# Substitutions in a minibinder against ribosomal protein uS17

The target is small ribosomal subunit protein uS17.

Target sequence: MVSKGKTVKDPGIPNITIPEKVCEDEDCPYHGSLRVRGITLEGVIVKYRGTKAAVIERQYLYYDSKYKRYERRRSRIHAHVPPCINVREGDKVIIGECRPLSKSISFVVLGKVS

Starting binder sequence: SELEELFRELLEAIERKEAERAIEAIRRIEDYVSQEDAEKLIDIRFMIKDAKPEEWPAIRENAEMIAERVLG

Structure prediction before any mutation:
Amino acid sequence: MVSKGKTVKDPGIPNITIPEKVCEDEDCPYHGSLRVRGITLEGVIVKYRGTKAAVIERQYLYYDSKYKRYERRRSRIHAHVPPCINVREGDKVIIGECRPLSKSISFVVLGKVS
Amino acid sequence: SELEELFRELLEAIERKEAERAIEAIRRIEDYVSQEDAEKLIDIRFMIKDAKPEEWPAIRENAEMIAERVLG
Repeated sequence: MVSKGKTVKDPGIPNITIPEKVCEDEDCPYHGSLRVRGITLEGVIVKYRGTKAAVIERQYLYYDSKYKRYERRRSRIHAHVPPCINVREGDKVIIGECRPLSKSISFVVLGKVS
Repeated sequence: SELEELFRELLEAIERKEAERAIEAIRRIEDYVSQEDAEKLIDIRFMIKDAKPEEWPAIRENAEMIAERVLG
């Protein structure tokens, strides 16, 4: 029986930076009650002012059969940043989907990719 | 199967360009597929959210590719 962890919420990525300090944010996946889906995404923070939410940009490939080639596309995802996670613009991060925290925020930053 | 019905719902929603309906179908499918396929489906959700009219054919093709891979 694993008593420390519980839970699930390990993203399964070995190089993620785990928070060193405990926070009191109810919307923290580590220290609060926020549940996160097991599916995670990787992206780069392109906008973050140090509080609340960041904008993560994710590049992906999609196939265009009319031209028979893959094209690169980008999406911007708004994600909550728990106070215990120290990140800044330009950092590569892992995010996970959670319940809607606001109209535009349904992801949370799980940590920085080391 | 339930997964086959979800993909049929997704493709019908895409055919009719019904963005919220398609996104909801995708969210349900995500729980039944591999991590890799779920990531691709989430990317499609974001394509749909901001889709221009000319992008819907590509969205349909990419969704069909995932359906074929998953349903076999």

All structures and binding outcomes here come from prediction rather than experiment.

## Trial 1: Phe46His and Asn62Ser

The binder's Phe46, which packs on target Ser75, Ile77 and Phe107, becomes histidine. Asn62, which lies against target Tyr62 and Tyr63 and hydrogen-bonds to the Tyr63 backbone, becomes serine. The pair underperforms the starting design in silico by a wide margin. His46 loses Ser75, Ser62 only grazes Tyr62, and polar links to target Arg37, Thr40 and Arg58 disappear elsewhere. Either substitution could be responsible.

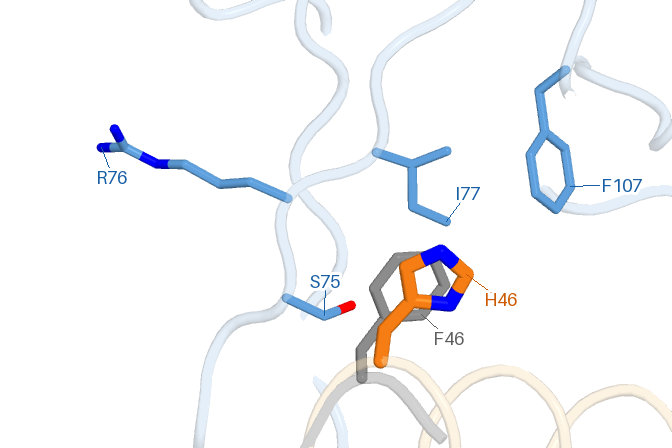
Phe46His near target Ser75, Ile77 and Phe107, with the old side chain gray, the new one orange and target residues blue. The close-ups each come from a single predicted structure, whose polar contacts are dashed; the text goes by what most predictions agree on, which may be fewer bonds.

## Trial 2: Ile42Glu and Asn62Val

Glutamate replaces binder Ile42, which rests on target Ile39 and Leu41, and valine replaces Asn62, the partner of the target's Tyr63 backbone. This is predicted to destabilize the complex severely, and no reliable binding pose emerges. A charge against hydrophobic residues and a side chain unable to hydrogen-bond are both plausible causes.

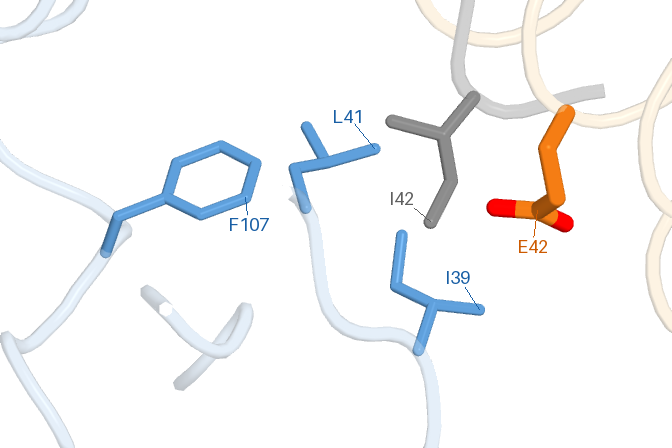
Ile42Glu beside target Ile39, Leu41 and Phe107.

## Trial 3: Arg45Lys

Binder Arg45 forms a salt bridge with target Glu97 and sits near the like-charged Arg37. With lysine here, the design underperforms in silico. The bridge survives, but binder Ile42 leaves target Leu41 and binder Asn62 leaves target Tyr62, suggesting that charge alone does not preserve the fit.

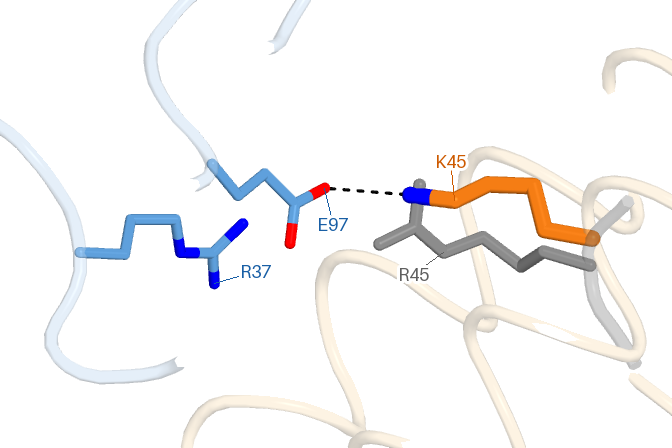
Arg45Lys with target Arg37 and Glu97.

## Trial 4: Glu39Tyr and Met65Trp

Binder Glu39 touches target Leu41 and pairs with Arg58, while binder Met65 lies on target Tyr63. Making them tyrosine and tryptophan is predicted to destabilize the complex. Tyr39 shifts to target Ile39, Trp65 finds no lasting contact, and binder Gln35 and Ala38 lose contacts with target Thr40 and Ile39. One or both rings may fit poorly.

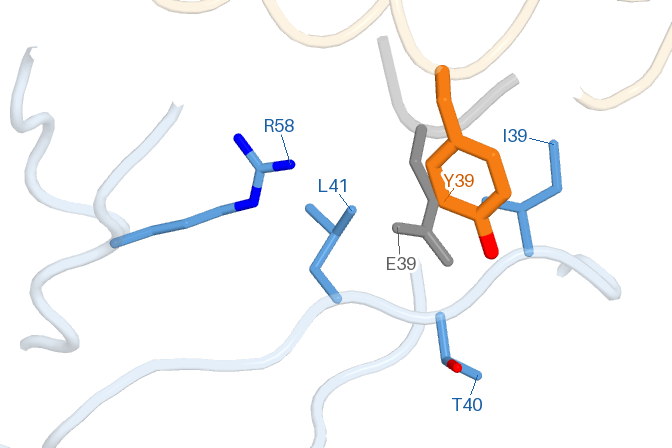
Glu39Tyr among target Ile39, Thr40, Leu41 and Arg58.

## Trial 5: Asp31Phe

Phenylalanine replaces binder Asp31, a salt-bridge partner of target Arg37. The variant underperforms in silico. The ring packs on Arg37, but that apparently does not make up for the lost charge pairing.

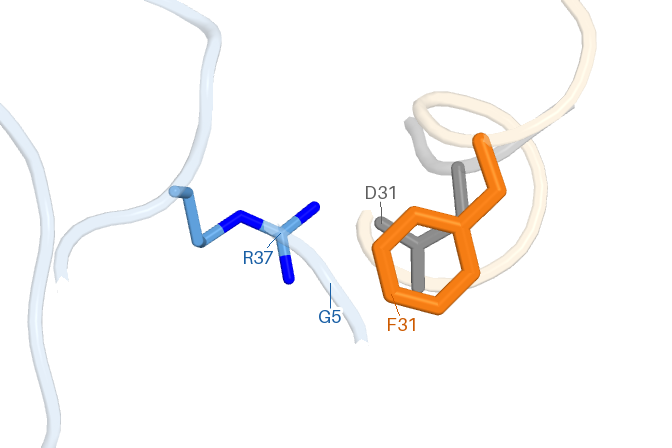
Asp31Phe with target Arg37.

## Trial 6: Phe46His

Binder Phe46, seated on target Ser75, Ile77 and Phe107, now changes to histidine alone. The substitution is predicted to destabilize the complex. His46 keeps Ile77 and Phe107 but loses Ser75, and binder Glu39 parts from target Arg58. A smaller, more polar ring probably suits this hydrophobic patch less well. The steeper drop in trial 1 suggests that Asn62Ser adds a cost of its own.

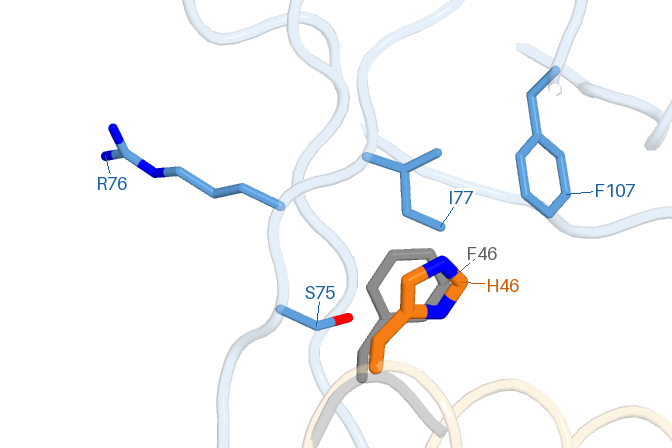
Phe46His against target Ser75, Ile77 and Phe107.

## Trial 7: Ala58Ser

Binder Ala58, which packs on target Tyr62, becomes serine. This outperforms the starting design in silico and is carried forward as the best design so far. Ser58 stays on Tyr62 and hydrogen-bonds to the backbone and side chain of target Ser65, while binder Glu61 gives up its bond to that side chain. The hydroxyl seems to add polar anchoring with little extra bulk.

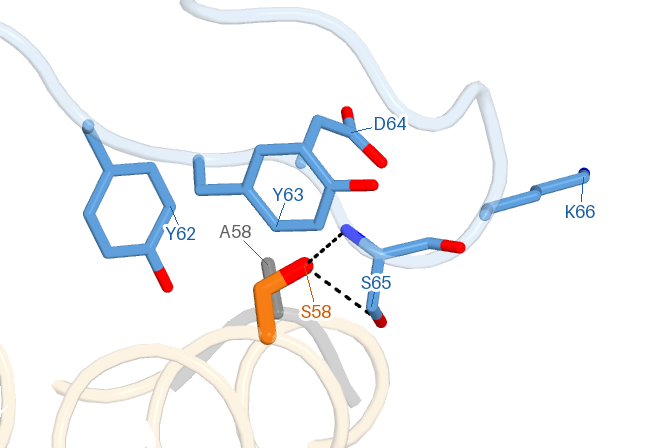
Ala58Ser beside target Tyr62 and Ser65.

## Trial 8: Ser58His and Asn62Gln

Histidine replaces binder Ser58, which contacts target Tyr62 and Ser65, and glutamine replaces Asn62, which contacts target Tyr63. Together they underperform the best design so far in silico. Gln62 preserves the backbone hydrogen bond, whereas His58 bonds to Tyr62 instead of Ser65, and binder Glu61 loses its packing. The change at 58 is the likelier cause, though it is not isolated.

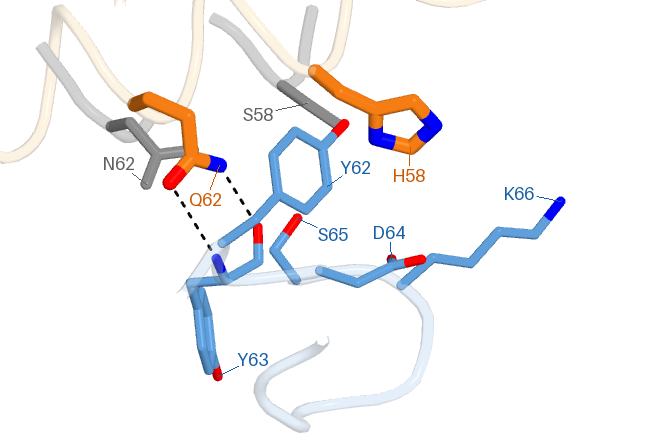
Ser58His and Asn62Gln along target Tyr62, Tyr63 and Ser65.

## Trial 9: Ala38Met

Binder Ala38 touches target Ile39. Lengthening it to methionine is predicted to destabilize the complex. Met38 touches the same residue, so the contacts do not explain the result.

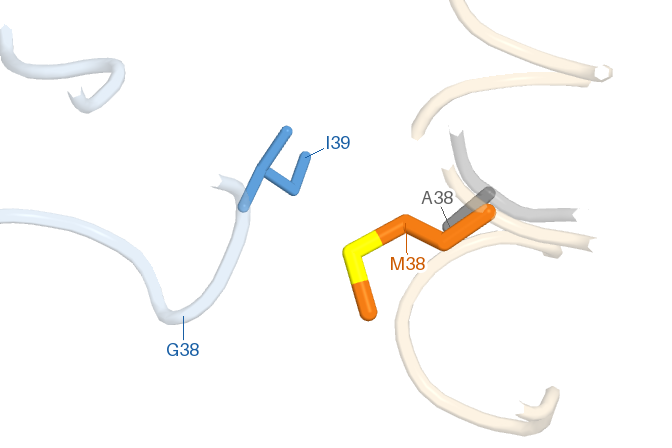
Ala38Met next to target Gly38 and Ile39.

## Trial 10: Arg27Met and Phe46Met

Binder Arg27 pairs with target Glu97 and makes a backbone hydrogen bond with Arg37, while binder Phe46 rests on target Ile77 and Phe107. With methionine at both positions, the design underperforms in silico. Met27 keeps the backbone bond but cannot form the salt bridge, and Met46 reaches only Phe107. Either loss could matter.

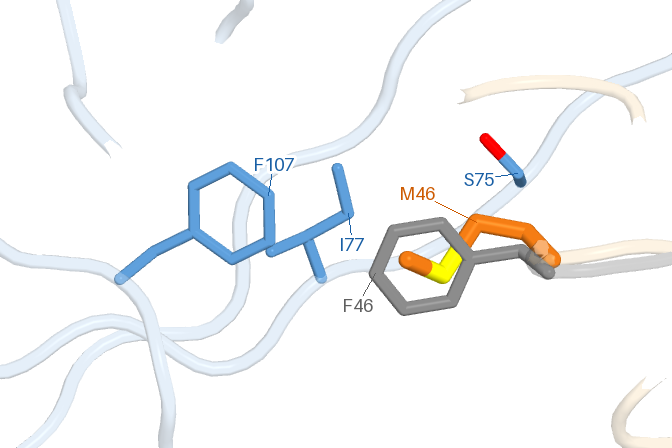
Phe46Met near target Ser75, Ile77 and Phe107.

## Trial 11: Asp31Glu and Ser58Trp

Binder Asp31, paired with target Arg37, becomes glutamate, and Ser58, held against target Tyr62 and Ser65, becomes tryptophan. The combination is predicted to destabilize the complex greatly. Glu31 retains the salt bridge. Trp58 packs on Tyr62 and Arg73 but abandons Ser65, and binder Glu61 again loses its packing. Bulk at 58 is the main suspect.

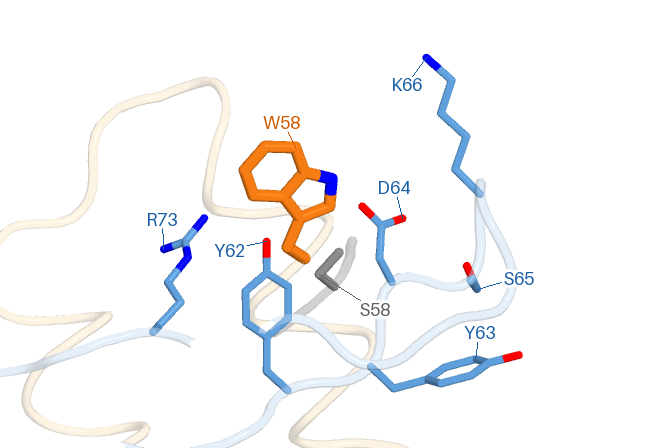
Ser58Trp with target Tyr62, Ser65 and Arg73.

## Trial 12: Glu30Asp and Phe46Asn

Binder Glu30 touches target Ile39, pairs with Arg37 and lies near the like-charged Glu97. It shortens to aspartate, while Phe46, on target Ile77 and Phe107, becomes asparagine. In silico, the variant underperforms badly. Asp30 loses Arg37 yet stays near Glu97, and Asn46 only brushes Ser75 and Ile77. Unrelieved repulsion and lost hydrophobic packing may both contribute.

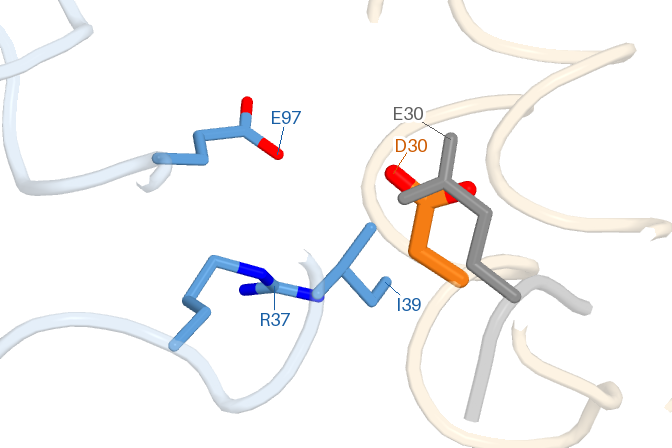
Glu30Asp among target Arg37, Ile39 and Glu97.

## Trial 13: Gln35Asn and Arg45Lys

Asparagine replaces binder Gln35, which touches target Ile39 and bonds to the Thr40 backbone, and lysine replaces Arg45, the partner of target Glu97. The design performs about the same in silico and is not carried forward. Both polar links persist, although Asn35 leaves Ile39. The contacts do not show why lysine is tolerated here but not in trial 3.

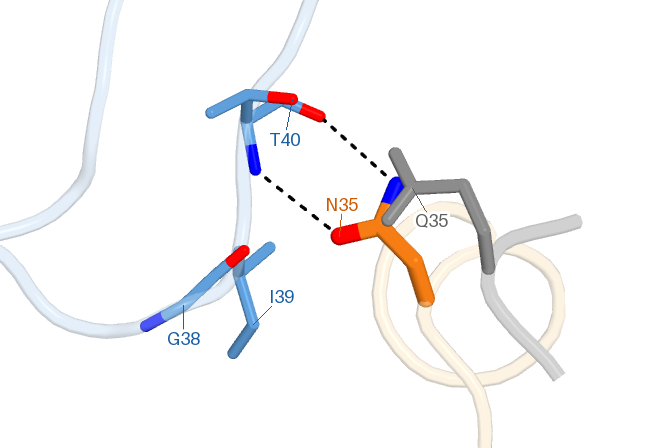
Gln35Asn beside target Gly38, Ile39 and Thr40.

## Trial 14: Asn62Trp

Binder Asn62 packs on target Tyr63 and hydrogen-bonds to its backbone. Tryptophan here is predicted to destabilize the complex sharply. It spreads over target Leu61, Tyr62 and Tyr63, but the hydrogen bond is gone, as is the bridge from binder Glu39 to target Arg58. Broader packing seems a poor substitute for an amide that satisfies the target backbone.

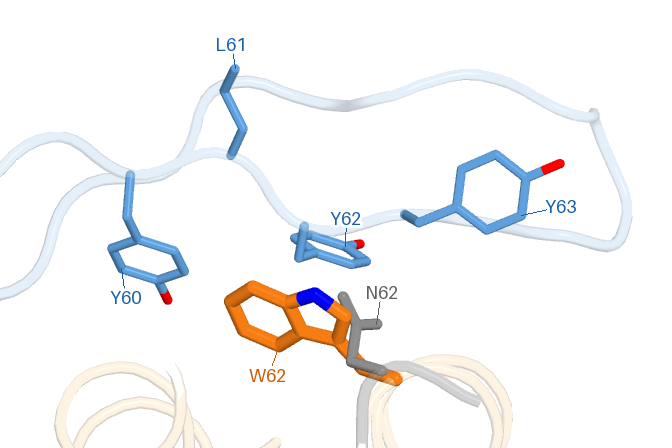
Asn62Trp against target Leu61, Tyr62 and Tyr63.

## Trial 15: Glu30Tyr and Phe46Val

Tyrosine replaces binder Glu30, which contacts target Arg37 and Ile39 near Glu97, and valine replaces Phe46 on target Ile77 and Phe107. The pair underperforms in silico. Tyr30 gains a hydrogen bond to Glu97 but loses the Arg37 salt bridge, and Val46 contacts target Tyr60 and Ser75 instead of the hydrophobic patch. Losing that patch could outweigh any benefit at 30.

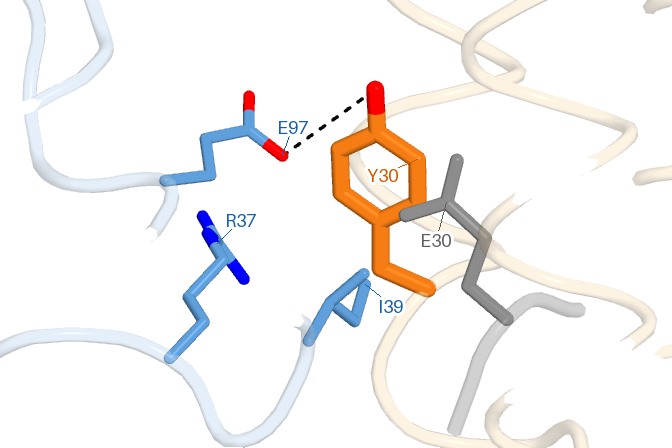
Glu30Tyr with target Arg37, Ile39 and Glu97.

## Trial 16: Glu39Arg and Lys52Asn

Binder Glu39, which touches target Leu41 and pairs with Arg58, becomes arginine. Lys52, in a binder loop with no stable target contact, becomes asparagine. The pair is predicted to stabilize the complex, giving a new best design so far. Arg39 keeps Leu41 and hydrogen-bonds to the backbone and side chain of target Thr40, while binder Gln35 gains a bond to the target's Gly38 backbone. These bonds plausibly outweigh the lost salt bridge, though Asn52, still without a steady contact, could help indirectly.

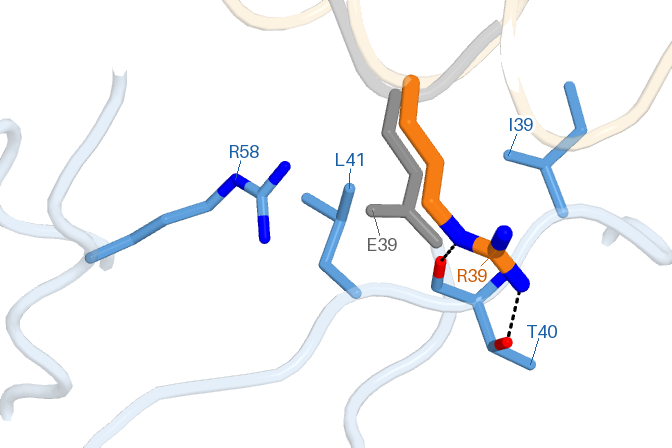
Glu39Arg near target Thr40, Leu41 and Arg58.

## Trial 17: Glu30Gln and Glu64Arg

Binder Glu30, paired with target Arg37 but close to Glu97, becomes glutamine, and Glu64, which has no lasting target contact, becomes arginine. The variant outperforms the best design so far in silico and takes its place. Gln30 gives up Arg37 and hydrogen-bonds to Glu97, while binder Gln35 releases target Thr40. Turning repulsion into a hydrogen bond is a likely benefit. Arg64 makes no steady contact, but its share cannot be separated.

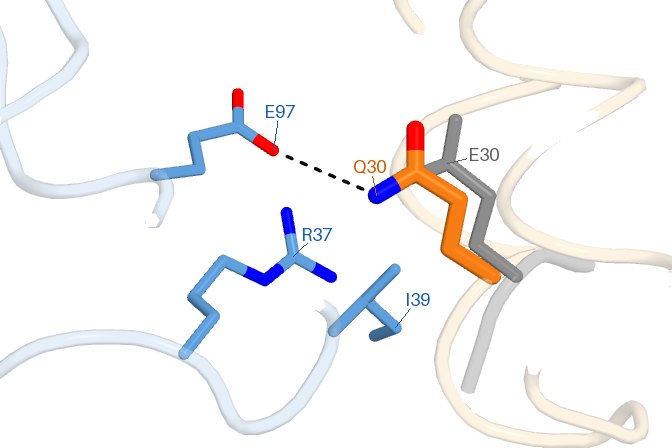
Glu30Gln between target Arg37 and Glu97.

## Trial 18: Arg45His and Glu55Ala

Binder Arg45 and Glu55 form salt bridges with target Glu97 and Arg73, respectively. Changing them to histidine and alanine is predicted to destabilize the complex heavily. His45 holds no steady contact, Ala55 only skims target Tyr62, and binder Gln30 loses Glu97. The missing charge pairs probably account for the drop.

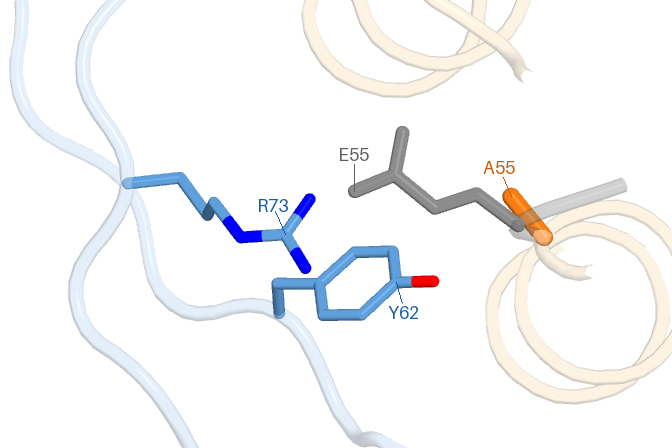
Glu55Ala with target Tyr62 and Arg73.

## Trial 19: Asp43Ser and Arg45Ala

Serine replaces binder Asp43, which pairs with target Arg58 and touches Tyr60, and alanine replaces Arg45, paired with target Glu97. The design underperforms drastically in silico. No dependable pose is found, suggesting that one or both salt bridges help position the binder.

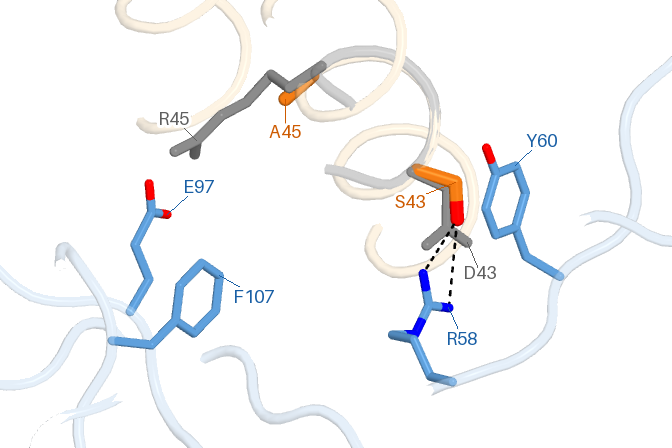
Asp43Ser and Arg45Ala with target Arg58, Tyr60 and Glu97.

## The resulting design

The overall best design comes from trial 17 and carries Glu30Gln, Glu39Arg, Lys52Asn, Ala58Ser and Glu64Arg. It far outperforms the starting design in silico, with a confidently predicted interface.

Final binder sequence: SELEELFRELLEAIERKEAERAIEAIRRIQDYVSQEDARKLIDIRFMIKDANPEEWPSIRENARMIAERVLG

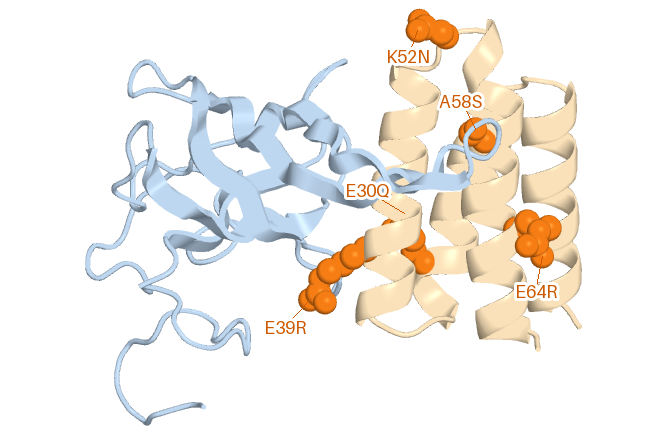
The final complex, with the target pale blue, the binder pale orange and substituted side chains as orange spheres.

## What this target wants from a binder

The predictions favor hydrophobic packing surrounded by well-placed polar groups. Binder Phe46 covers target Ile77 and Phe107, and every variant replacing it fares worse. Binder Ile42 lies on target Leu41, and Met47 and Met65 rest on the target's tyrosines, though none of these is tested alone.

Around this core, the favored design has acids at binder positions 31, 43 and 55, facing target Arg37, Arg58 and Arg73. Target Glu97 is met by arginines at 27 and 45 and a neutral amide at 30. Hydrogen bonds to the target backbone recur: binder Arg39 reaches Thr40, a small Ser58 reaches Ser65, and Asn62 reaches Tyr63.

The predictions argue against extra bulk at binder positions 38, 58 and 62, smaller or polar residues at 46, and probably a charge at 42. They also discourage removing salt bridges without new polar contacts in return, and even with those the trade does not always pay.